# Reshaping a minibinder against a Bacillales cysteine hydrolase

The starting design was a 72-residue minibinder that laid two helices against a cysteine hydrolase from Bacillales. All structures and binding effects described here were computed, and none was measured.

Target sequence: MQLSNTALLLIDFINNLDFPEGELLRPQGEEAAKQAKKLKAKVKEQNLPVIYVNDNYGQWKQSFQGIVKFCTDERSKGKKMSETVLPEEDDYFILKPQFSGFFETQLELLLEQLKVQNIILAGVAGDKCIHFTANDAYMRGYSIYVPKDCTASNYEASNSRALFLMEDIMGADTTRSTHMELP

Starting binder sequence: DEDAEERDFDLMLAMHLMMAYKYFRRKNNGRISDLAKEKLRRILDYYLREADRRGDDDLRDLVDKFRRAIDR

Modelled complex:
């Protein structure tokens, strides 16, 4: 297990977009995934951990690899977004039952073992899973980074509001990943 | 629509935080650090102001309940 002060959490990019309003999310989710792929490369170059934090989308019998196959199937509305940021062999993964990556998961235990204090959140949706995860991270004392180009919501205004709240209330750094210095 | 979705998720987030707080407290034998309580109060202060601004009784009632739980 690598010891690192910073981790990148990739939240729900592996996604079938099979929910109401999934079509509203898809275009900006695909763009956020493209930026997150570039950010992941920077993070891996610095030998920092990448953790996929992902809903199982009702596939309670599936491993994370099974979830990836489910979300990259030809019939998946989220195939393009999912294929943009596929997990690698040395990536960590946490499956979550609800919006927050922390609630009812082993995420905190993993972060403690990795000695992580700084969390970079990238994923969808910015006003849901990202925001809920950020609130739980804040309560636990983590320093939070949410590069605004690596998040997406059904509506741009909802995404902007969530980013503002994370910045204003929690002190999150929302600098674009293109101008971000890895903490 | 966008505004209705926003209100629904504000309420969902407040409900989530209350459940997460109860879970976190139970795991730590009924103890929550002063730092965690301070951070939760900052979040709740925002949602109280938002509930008052838009006349959202459901959100206000939930936030008031949660604040009392934090304060014992």
């Amino acid at each position: 297990m690598q010891l690192s002060n910073t981790a990148l959490l990739l939240i729900d990019f592996i996604n079938n977009l099979d929910f109401p309003e999934g079509e509203l999310l898809r275009p900006q989710g695909e763009e956020a995934a493209k930026q997150a792929k570039k950010l992941k490369a920077k993070v891996k170059e610095q030998n920092l951990p990448v953790i996929y934090v992902n809903d199982n989308y009702g596939q309670w019998k599936q491993s994370f690899q099974g979830i990836v196959k489910f979300c990259t199937d030809e019939r998946s509305k989220g195939k393009k977004m999912s294929e943009t940021v596929l997990p690698e062999e040395d990536d960590y993964f946490i499956l979550k039952p609800q919006f927050s990556g922390f609630f009812e998961t082993q995420l905190e235990l993993l972060l403690e073992q990795l000695k992580v204090q700084n969390i970079i959140l990238a994923g969808v949706a910015g006003d849901k899973c990202i925001h809920f995860t950020a609130n739980d991270a804040y309560m636990r004392g983590y320093s939070i980074y949410v590069p605004k180009d690596c998040t997406a919501s059904n509506y741009e205004a909802s995404n902007s509001r969530a980013l503002f709240l994370m910045e204003d209330i929690m002190g999150a750094d929302t600098t674009r990943s293109t101008h971000m210095e890895l903490p | 629509d966008e505004d209705a979705e926003e209100r629904d998720f504000d309420l969902m987030l407040a409900m989530h935080l209350m459940m997460a707080y109860k879970y976190f407290r139970r795991k730590n034998n009924g103890r929550i650090s002063d730092l965690a309580k301070e951070k939760l109060r900052r979040i709740l202060d925002y949602y109280l102001r938002e509930a008052d601004r838009r006349g959202d009784d459901d959100l206000r009632d939930l936030v008031d309940k949660f604040r009392r739980a934090i304060d014992r």

Helix 1 ran across an aromatic patch formed by target Phe99, Phe103 and Phe132, while binder Glu6 and Asp10 made salt bridges with target Arg161. Helix 2 covered target Tyr138, Met139, Leu165 and Ile169. Each variant carried substitutions in the binder and was compared with the template, the best design up to that point.

## The surface around target Tyr138 and Met139

With tryptophan in place of Leu17 and asparagine in place of Ala36, predicted affinity fell far below the template's. Leu17 had grazed target Asn135 and Asp136, whereas tryptophan pressed against target Asn135, Tyr138 and Met139. Binder Asn36 also settled onto that methionine, but binder Leu13 lost target Asn135. Crowding may have contributed, though neither substitution was tested alone.

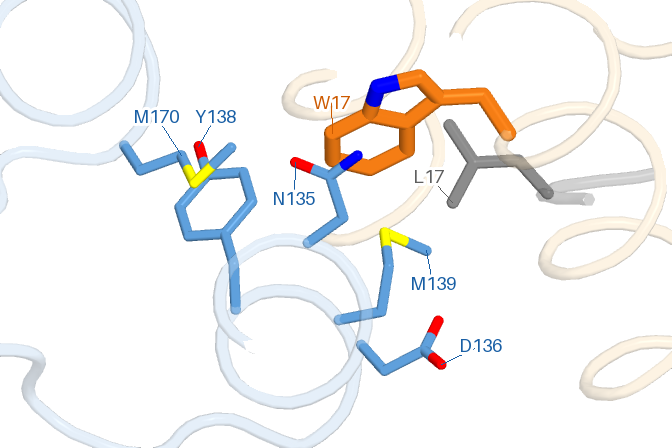
Tryptophan (orange) in place of binder Leu17 (gray), with target residues including Asn135, Tyr138 and Met139 in blue. The close-ups each come from a single predicted structure, whose polar contacts are dashed; only those that persist from model to model count as bonds in the text.

Serine in place of Asp10, valine in place of Ile43 and tryptophan in place of Tyr47 gave what was predicted to be a much worse binder. It could not be placed reliably on the target. Asp10 had paired with target Arg161 and Ile43 had rested on target Tyr138, so both charge pairing and packing may have suffered.

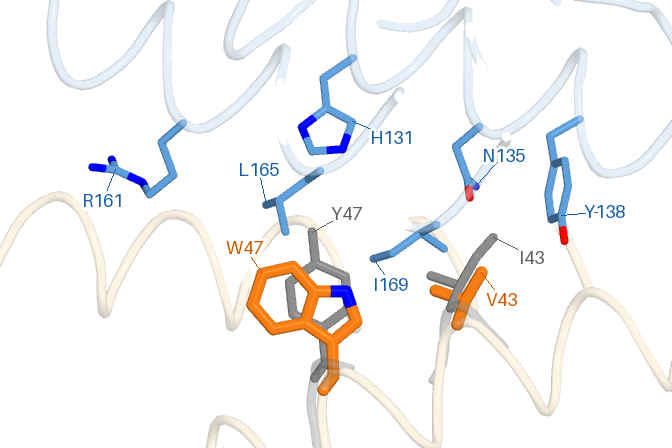
Valine in place of Ile43 and tryptophan in place of Tyr47, near target Tyr138, Arg161 and Leu165.

Modelled affinity was severely compromised by threonine in place of Glu5 and glutamine in place of Ile43. Threonine gave up the links to target Lys128 and Asn154. Glutamine left target Tyr138 to touch target Ile169 and hydrogen-bond with target Asn135. A polar amide may be costly in this largely nonpolar spot, but its share of the loss was unknown.

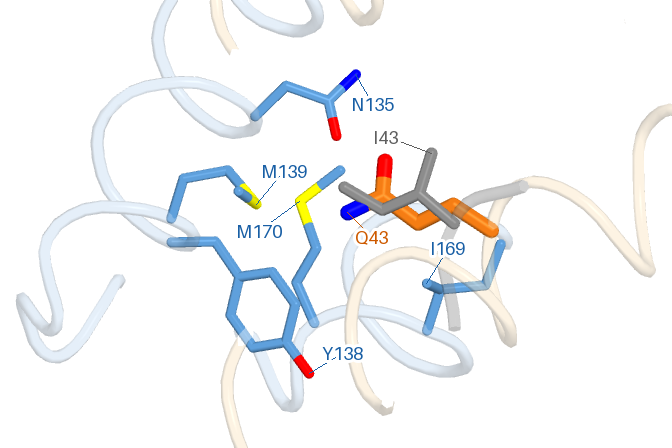
Glutamine in place of Ile43, beside target Asn135, Tyr138 and Ile169.

When histidine was introduced in place of Leu35, the prediction was much looser binding. Neither side chain kept a steady hold on the target, so the contacts did not explain the loss.

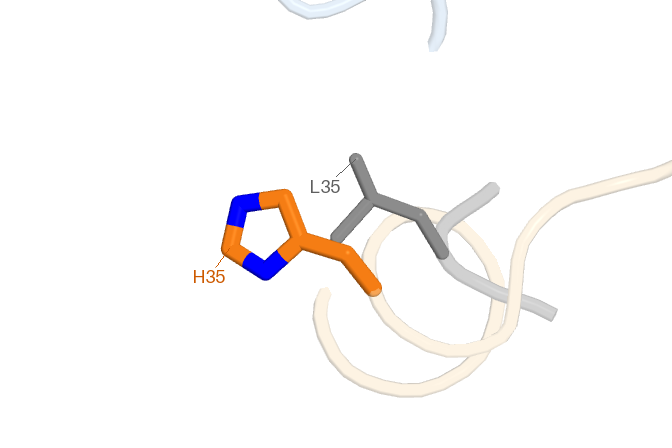
Histidine in place of Leu35, with no target residue near enough to draw.

## Target Phe103 and the surface around target Ile169

Set against the template, the variant with isoleucine in place of Met19 was far inferior in predicted binding. Methionine had lain against target Phe103, and the variant found no dependable orientation. Isoleucine branches next to the backbone and may have lacked the reach and flexibility this position needed.

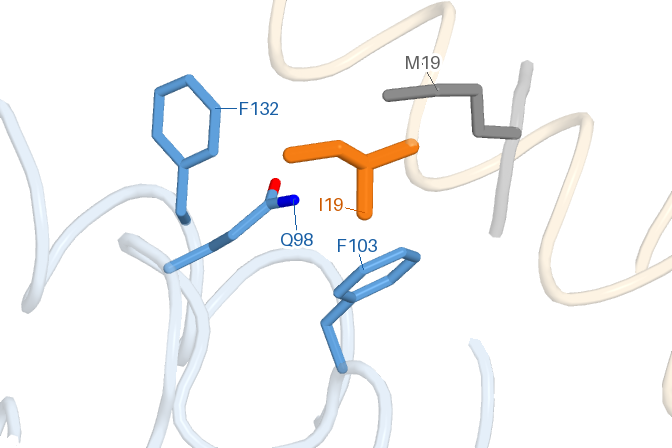
Isoleucine in place of Met19, with target Gln98, Phe103 and Phe132.

Valine in place of Ile43, this time alone, was computed to be unfavorable. Valine kept the contact with target Tyr138 and also touched target Ile169. Being one carbon smaller, it perhaps filled the space less well despite having a new neighbor.

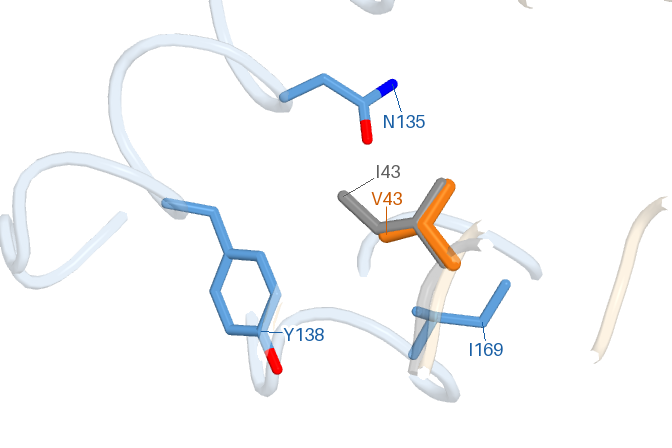
Valine in place of Ile43, among target Asn135, Tyr138 and Ile169.

With leucine in place of Tyr46, predicted affinity decreased sharply. Tyrosine had hydrogen-bonded to target Arg161 while covering target Leu165 and Ile169. Leucine offered neither ring nor hydroxyl, which may be why no convincing complex emerged.

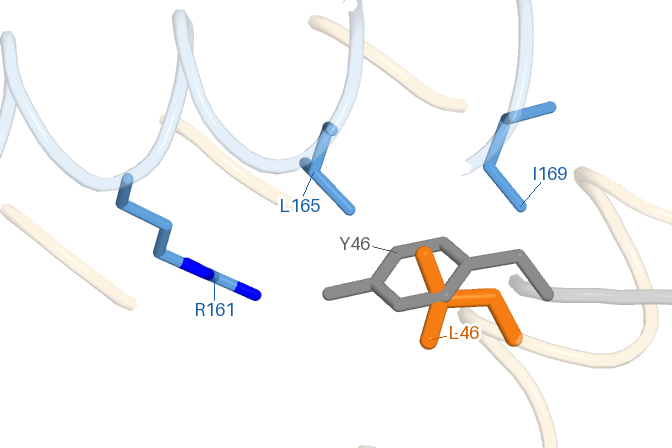
Leucine in place of Tyr46, facing target Arg161, Leu165 and Ile169.

Alanine in place of Phe24 with histidine in place of Tyr47 was expected to make a far worse binder. Its placement became uncertain, although Phe24 had only brushed target Met139 and Arg140, and Tyr47 had made similarly light contact with target His131, Arg161 and Leu165. One or both rings may have supported the binder's own fold.

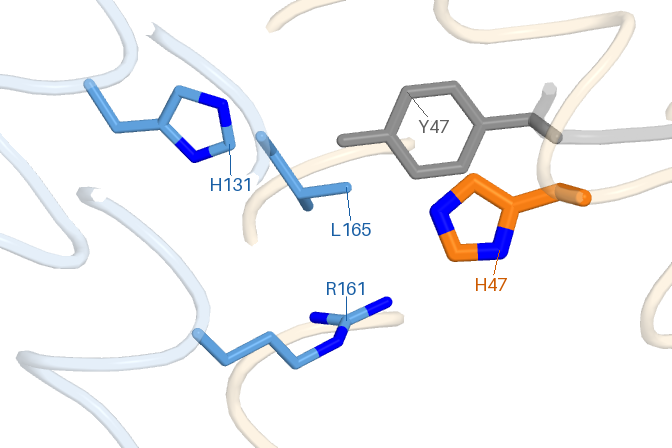
Histidine in place of Tyr47, overlaid on the template's pose near target His131, Arg161 and Leu165.

## From the aromatic patch to target Tyr155 and Arg161

For phenylalanine in place of Met12 and lysine in place of His16, computed affinity was heavily compromised. Binder position 12 moved from target Phe99 to target Phe132. His16 had sat against target Phe103 and Phe132 and hydrogen-bonded to target Asp136; lysine touched target Phe99 and Phe132 without pairing with the aspartate. Losing histidine's combination of flat ring and hydrogen bond was a plausible cause, though it was not isolated.

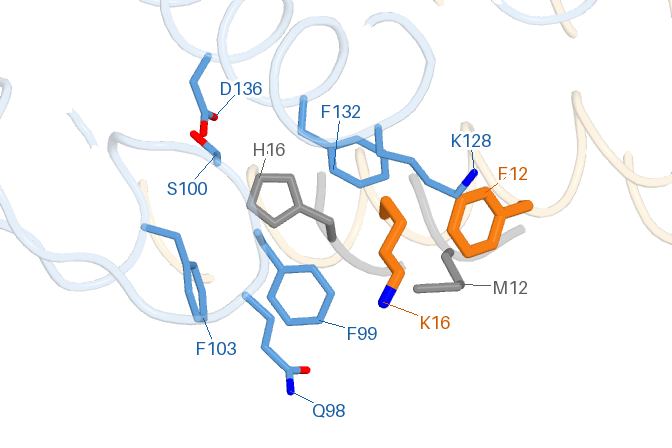
Phenylalanine in place of Met12 and lysine in place of His16, with target Phe99, Phe103, Phe132 and Asp136.

Introducing threonine in place of Leu17 led to looser predicted binding. A glancing contact with target Asn135 became a hydrogen bond, but binder Glu2 lost target Tyr155 and binder Phe9 lost target Phe99. Threonine is a poorer helix former than leucine, and the new bond may not have repaid that cost.

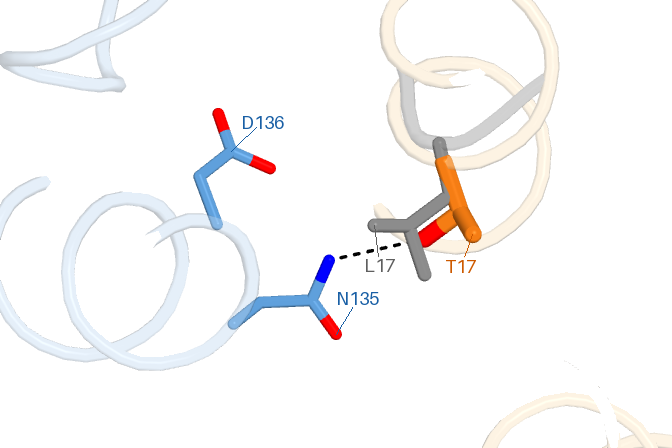
Threonine in place of Leu17, next to target Asn135 and Asp136.

The variant with glutamine in place of Tyr46 was modelled as greatly inferior to the template. It had no well-defined bound position. Glutamine can form hydrogen bonds but lacks the ring that had covered target Leu165 and Ile169. Together with the leucine result, this suggested that neither polarity nor hydrophobicity alone could stand in for tyrosine.

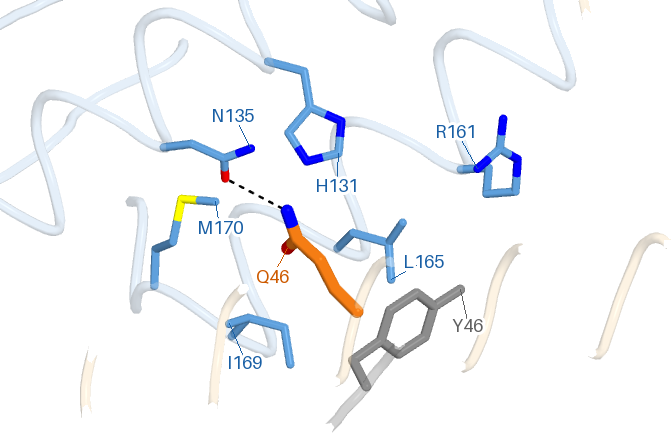
Glutamine in place of Tyr46, near target Arg161, Leu165 and Ile169.

Arginine in place of Glu5 was predicted to be favorable, and this variant became the template. Glutamate had made a salt bridge with target Lys128 and a hydrogen bond with target Asn154, but lay near the negative charge of target Glu21. Arginine instead leaned on target Tyr155, taking over from binder Glu2. Binder Phe9 shifted from target Phe99 and Lys128 to target Asp127, His131 and Phe132. Relief of repulsion and this repacking may have outweighed the lost bonds.

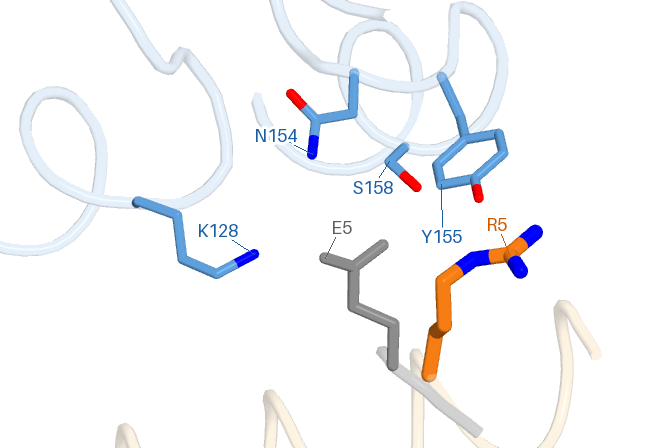
Arginine in place of Glu5, with target Lys128, Asn154 and Tyr155.

With alanine in place of Leu40 and leucine in place of Arg54, predicted affinity dropped far below that of the new template. The pair trimmed a side chain that had rested on target Met139 and removed a positive charge near target Arg161. No trustworthy complex resulted, so the cause remained unclear.

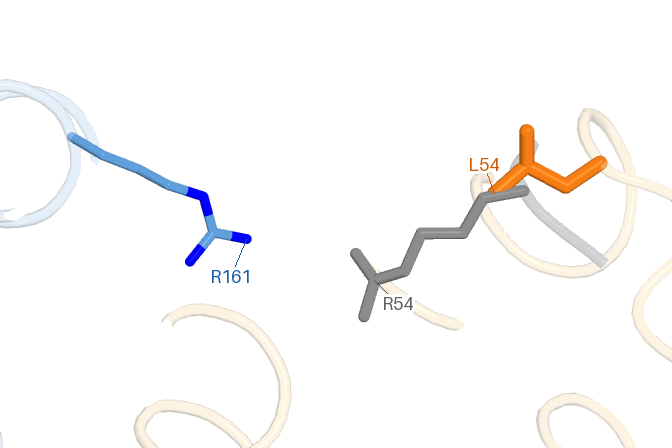
Leucine in place of Arg54, overlaid on the template's pose beside target Arg161.

## Along the target helix from His131 to Arg140

Arginine in place of Met19 and phenylalanine in place of Lys39 amounted to a roughly neutral change in the prediction, and the template was kept. Arginine preserved the contact with target Phe103. Where lysine had touched target Tyr138, phenylalanine also reached target Asn135, Ile169 and Met170. Losses elsewhere, including binder Ile43's contact with target Tyr138 and binder Arg26's salt bridge with target Glu104, may have offset that.

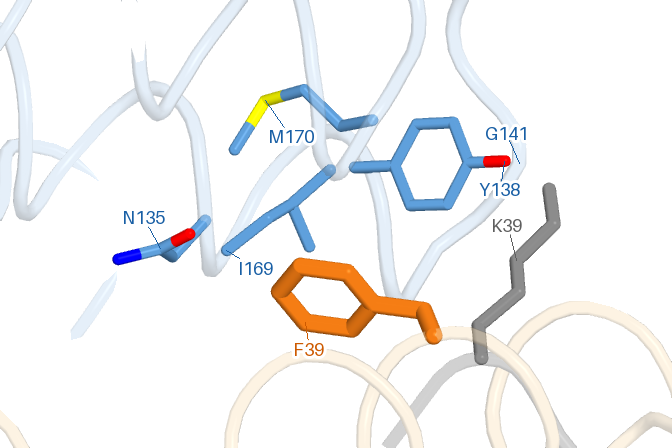
Phenylalanine in place of Lys39, among target Asn135, Tyr138, Ile169 and Met170.

Computed affinity improved with methionine in place of Leu13 and lysine in place of Met19, and both were carried forward. Leu13 had rested on target Phe132, and methionine extended this to target His131 and Asn135. Lysine stayed on target Phe103 and added a hydrogen bond to target Gln98. Either flexible side chain, or both, could have supplied the gain.

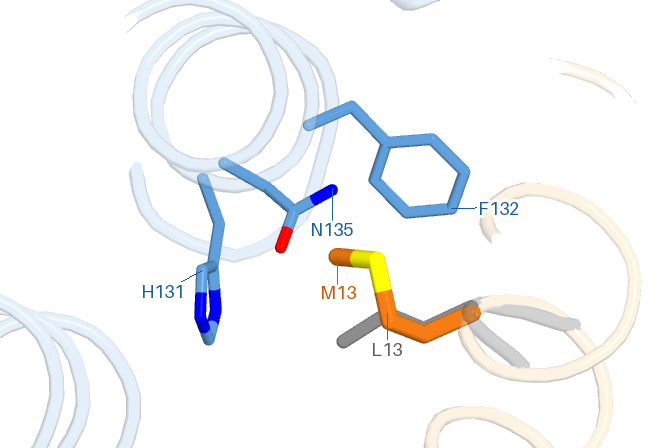
Methionine in place of Leu13, against target His131, Phe132 and Asn135.

When leucine was introduced in place of Phe24, histidine in place of Leu35 and phenylalanine in place of Lys39, tighter binding was predicted, and all three entered the template. Leucine retained contact with target Met139 and Arg140. Phenylalanine spread beyond target Tyr138 to target Asn135, Met139, Ile169 and Met170. Histidine, unlike Leu35, lay against target Tyr138 and hydrogen-bonded to its backbone. Because that histidine had been very harmful alone, its effect probably depended on its surroundings, perhaps the phenylalanine one helical turn away.

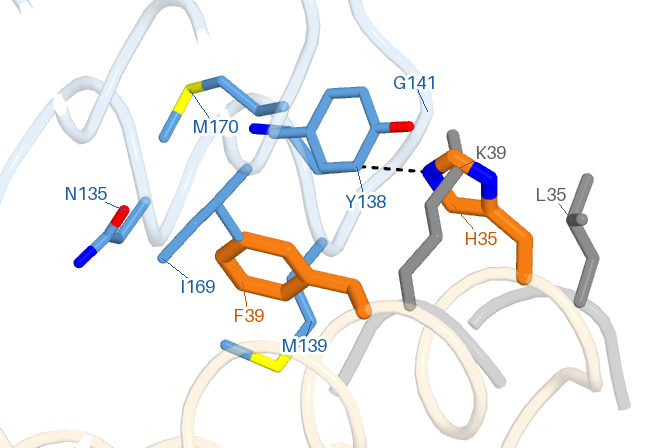
Histidine in place of Leu35 and phenylalanine in place of Lys39, around target Tyr138, Met139 and Ile169.

A variant with tyrosine in place of Phe9, glutamine in place of Leu17 and alanine in place of Leu40 was nearly indistinguishable from the template in predicted binding and was not adopted. Tyrosine hydrogen-bonded to target His131 but left target Phe132, glutamine hydrogen-bonded to target Asn135, and alanine no longer reached target Met139. Polar gains and packing losses may have cancelled.

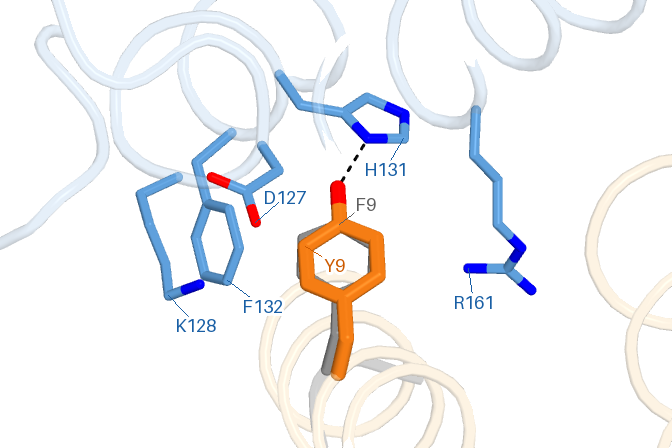
Tyrosine in place of Phe9, beside target Asp127, His131 and Phe132.

Threonine in place of Ala20 had essentially no effect on modelled binding, leaving the template unchanged. Alanine had skimmed target Asp136 and Met139; threonine fitted against both and hydrogen-bonded to the aspartate. Meanwhile binder Phe9 retreated from target Asp127, His131 and Phe132 to target Phe99, possibly erasing any benefit.

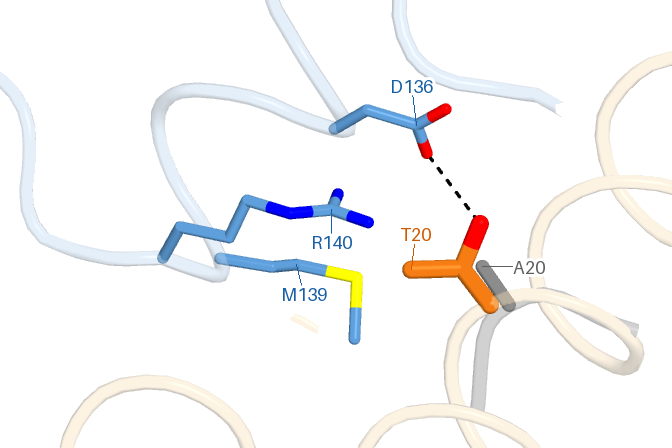
Threonine in place of Ala20, near target Asp136, Met139 and Arg140.

## The interface as a whole

The best design carried Arg5, Met13, Lys19, Leu24, His35 and Phe39, and was predicted to bind far better than the starting design, with a confidently modelled interface.

Final binder sequence: DEDARERDFDLMMAMHLMKAYKYLRRKNNGRISDHAKEFLRRILDYYLREADRRGDDDLRDLVDKFRRAIDR

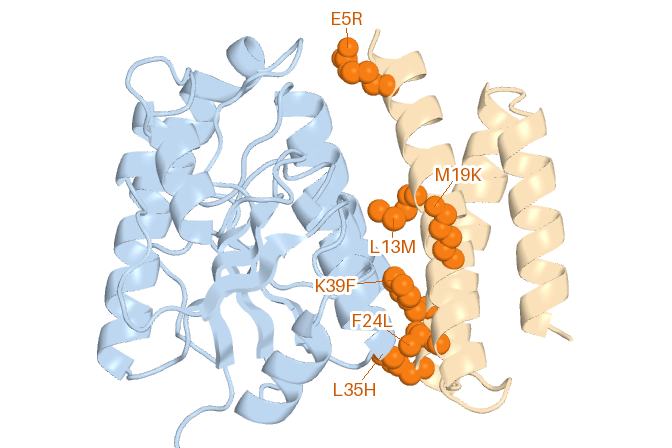
The whole final complex, with the target pale blue, the binder pale orange and side chains that differ from the start as orange spheres.

On binder helix 1, the predictions favored covering the target's aromatic patch and its surroundings with Phe9, Met12, Met13 and His16, the last also bonding to target Asp136. Binder position 19 suited a long, flexible side chain against target Phe103. The one gain traced to a single substitution was binder Arg5 beside target Tyr155. Acidic residues at binder positions 6 and 10 remained paired with target Arg161.

On helix 2, the predictions favored tyrosine at position 46, bridging target Arg161 and Leu165, and the full bulk of isoleucine at 43. Phenylalanine at 39 and histidine at 35, both against target Tyr138, were favored as a set with leucine at 24.

The predictions argued against isoleucine at binder position 19, threonine at 17, valine at 43, leucine or glutamine at 46, and histidine at 35 on its own. Replacing binder Asp10, His16 or Tyr47 also looked risky, although each was changed only in combination. Added hydrogen bonds often brought no predicted gain when packing was lost elsewhere, so a new contact was best judged by what happened across the whole interface.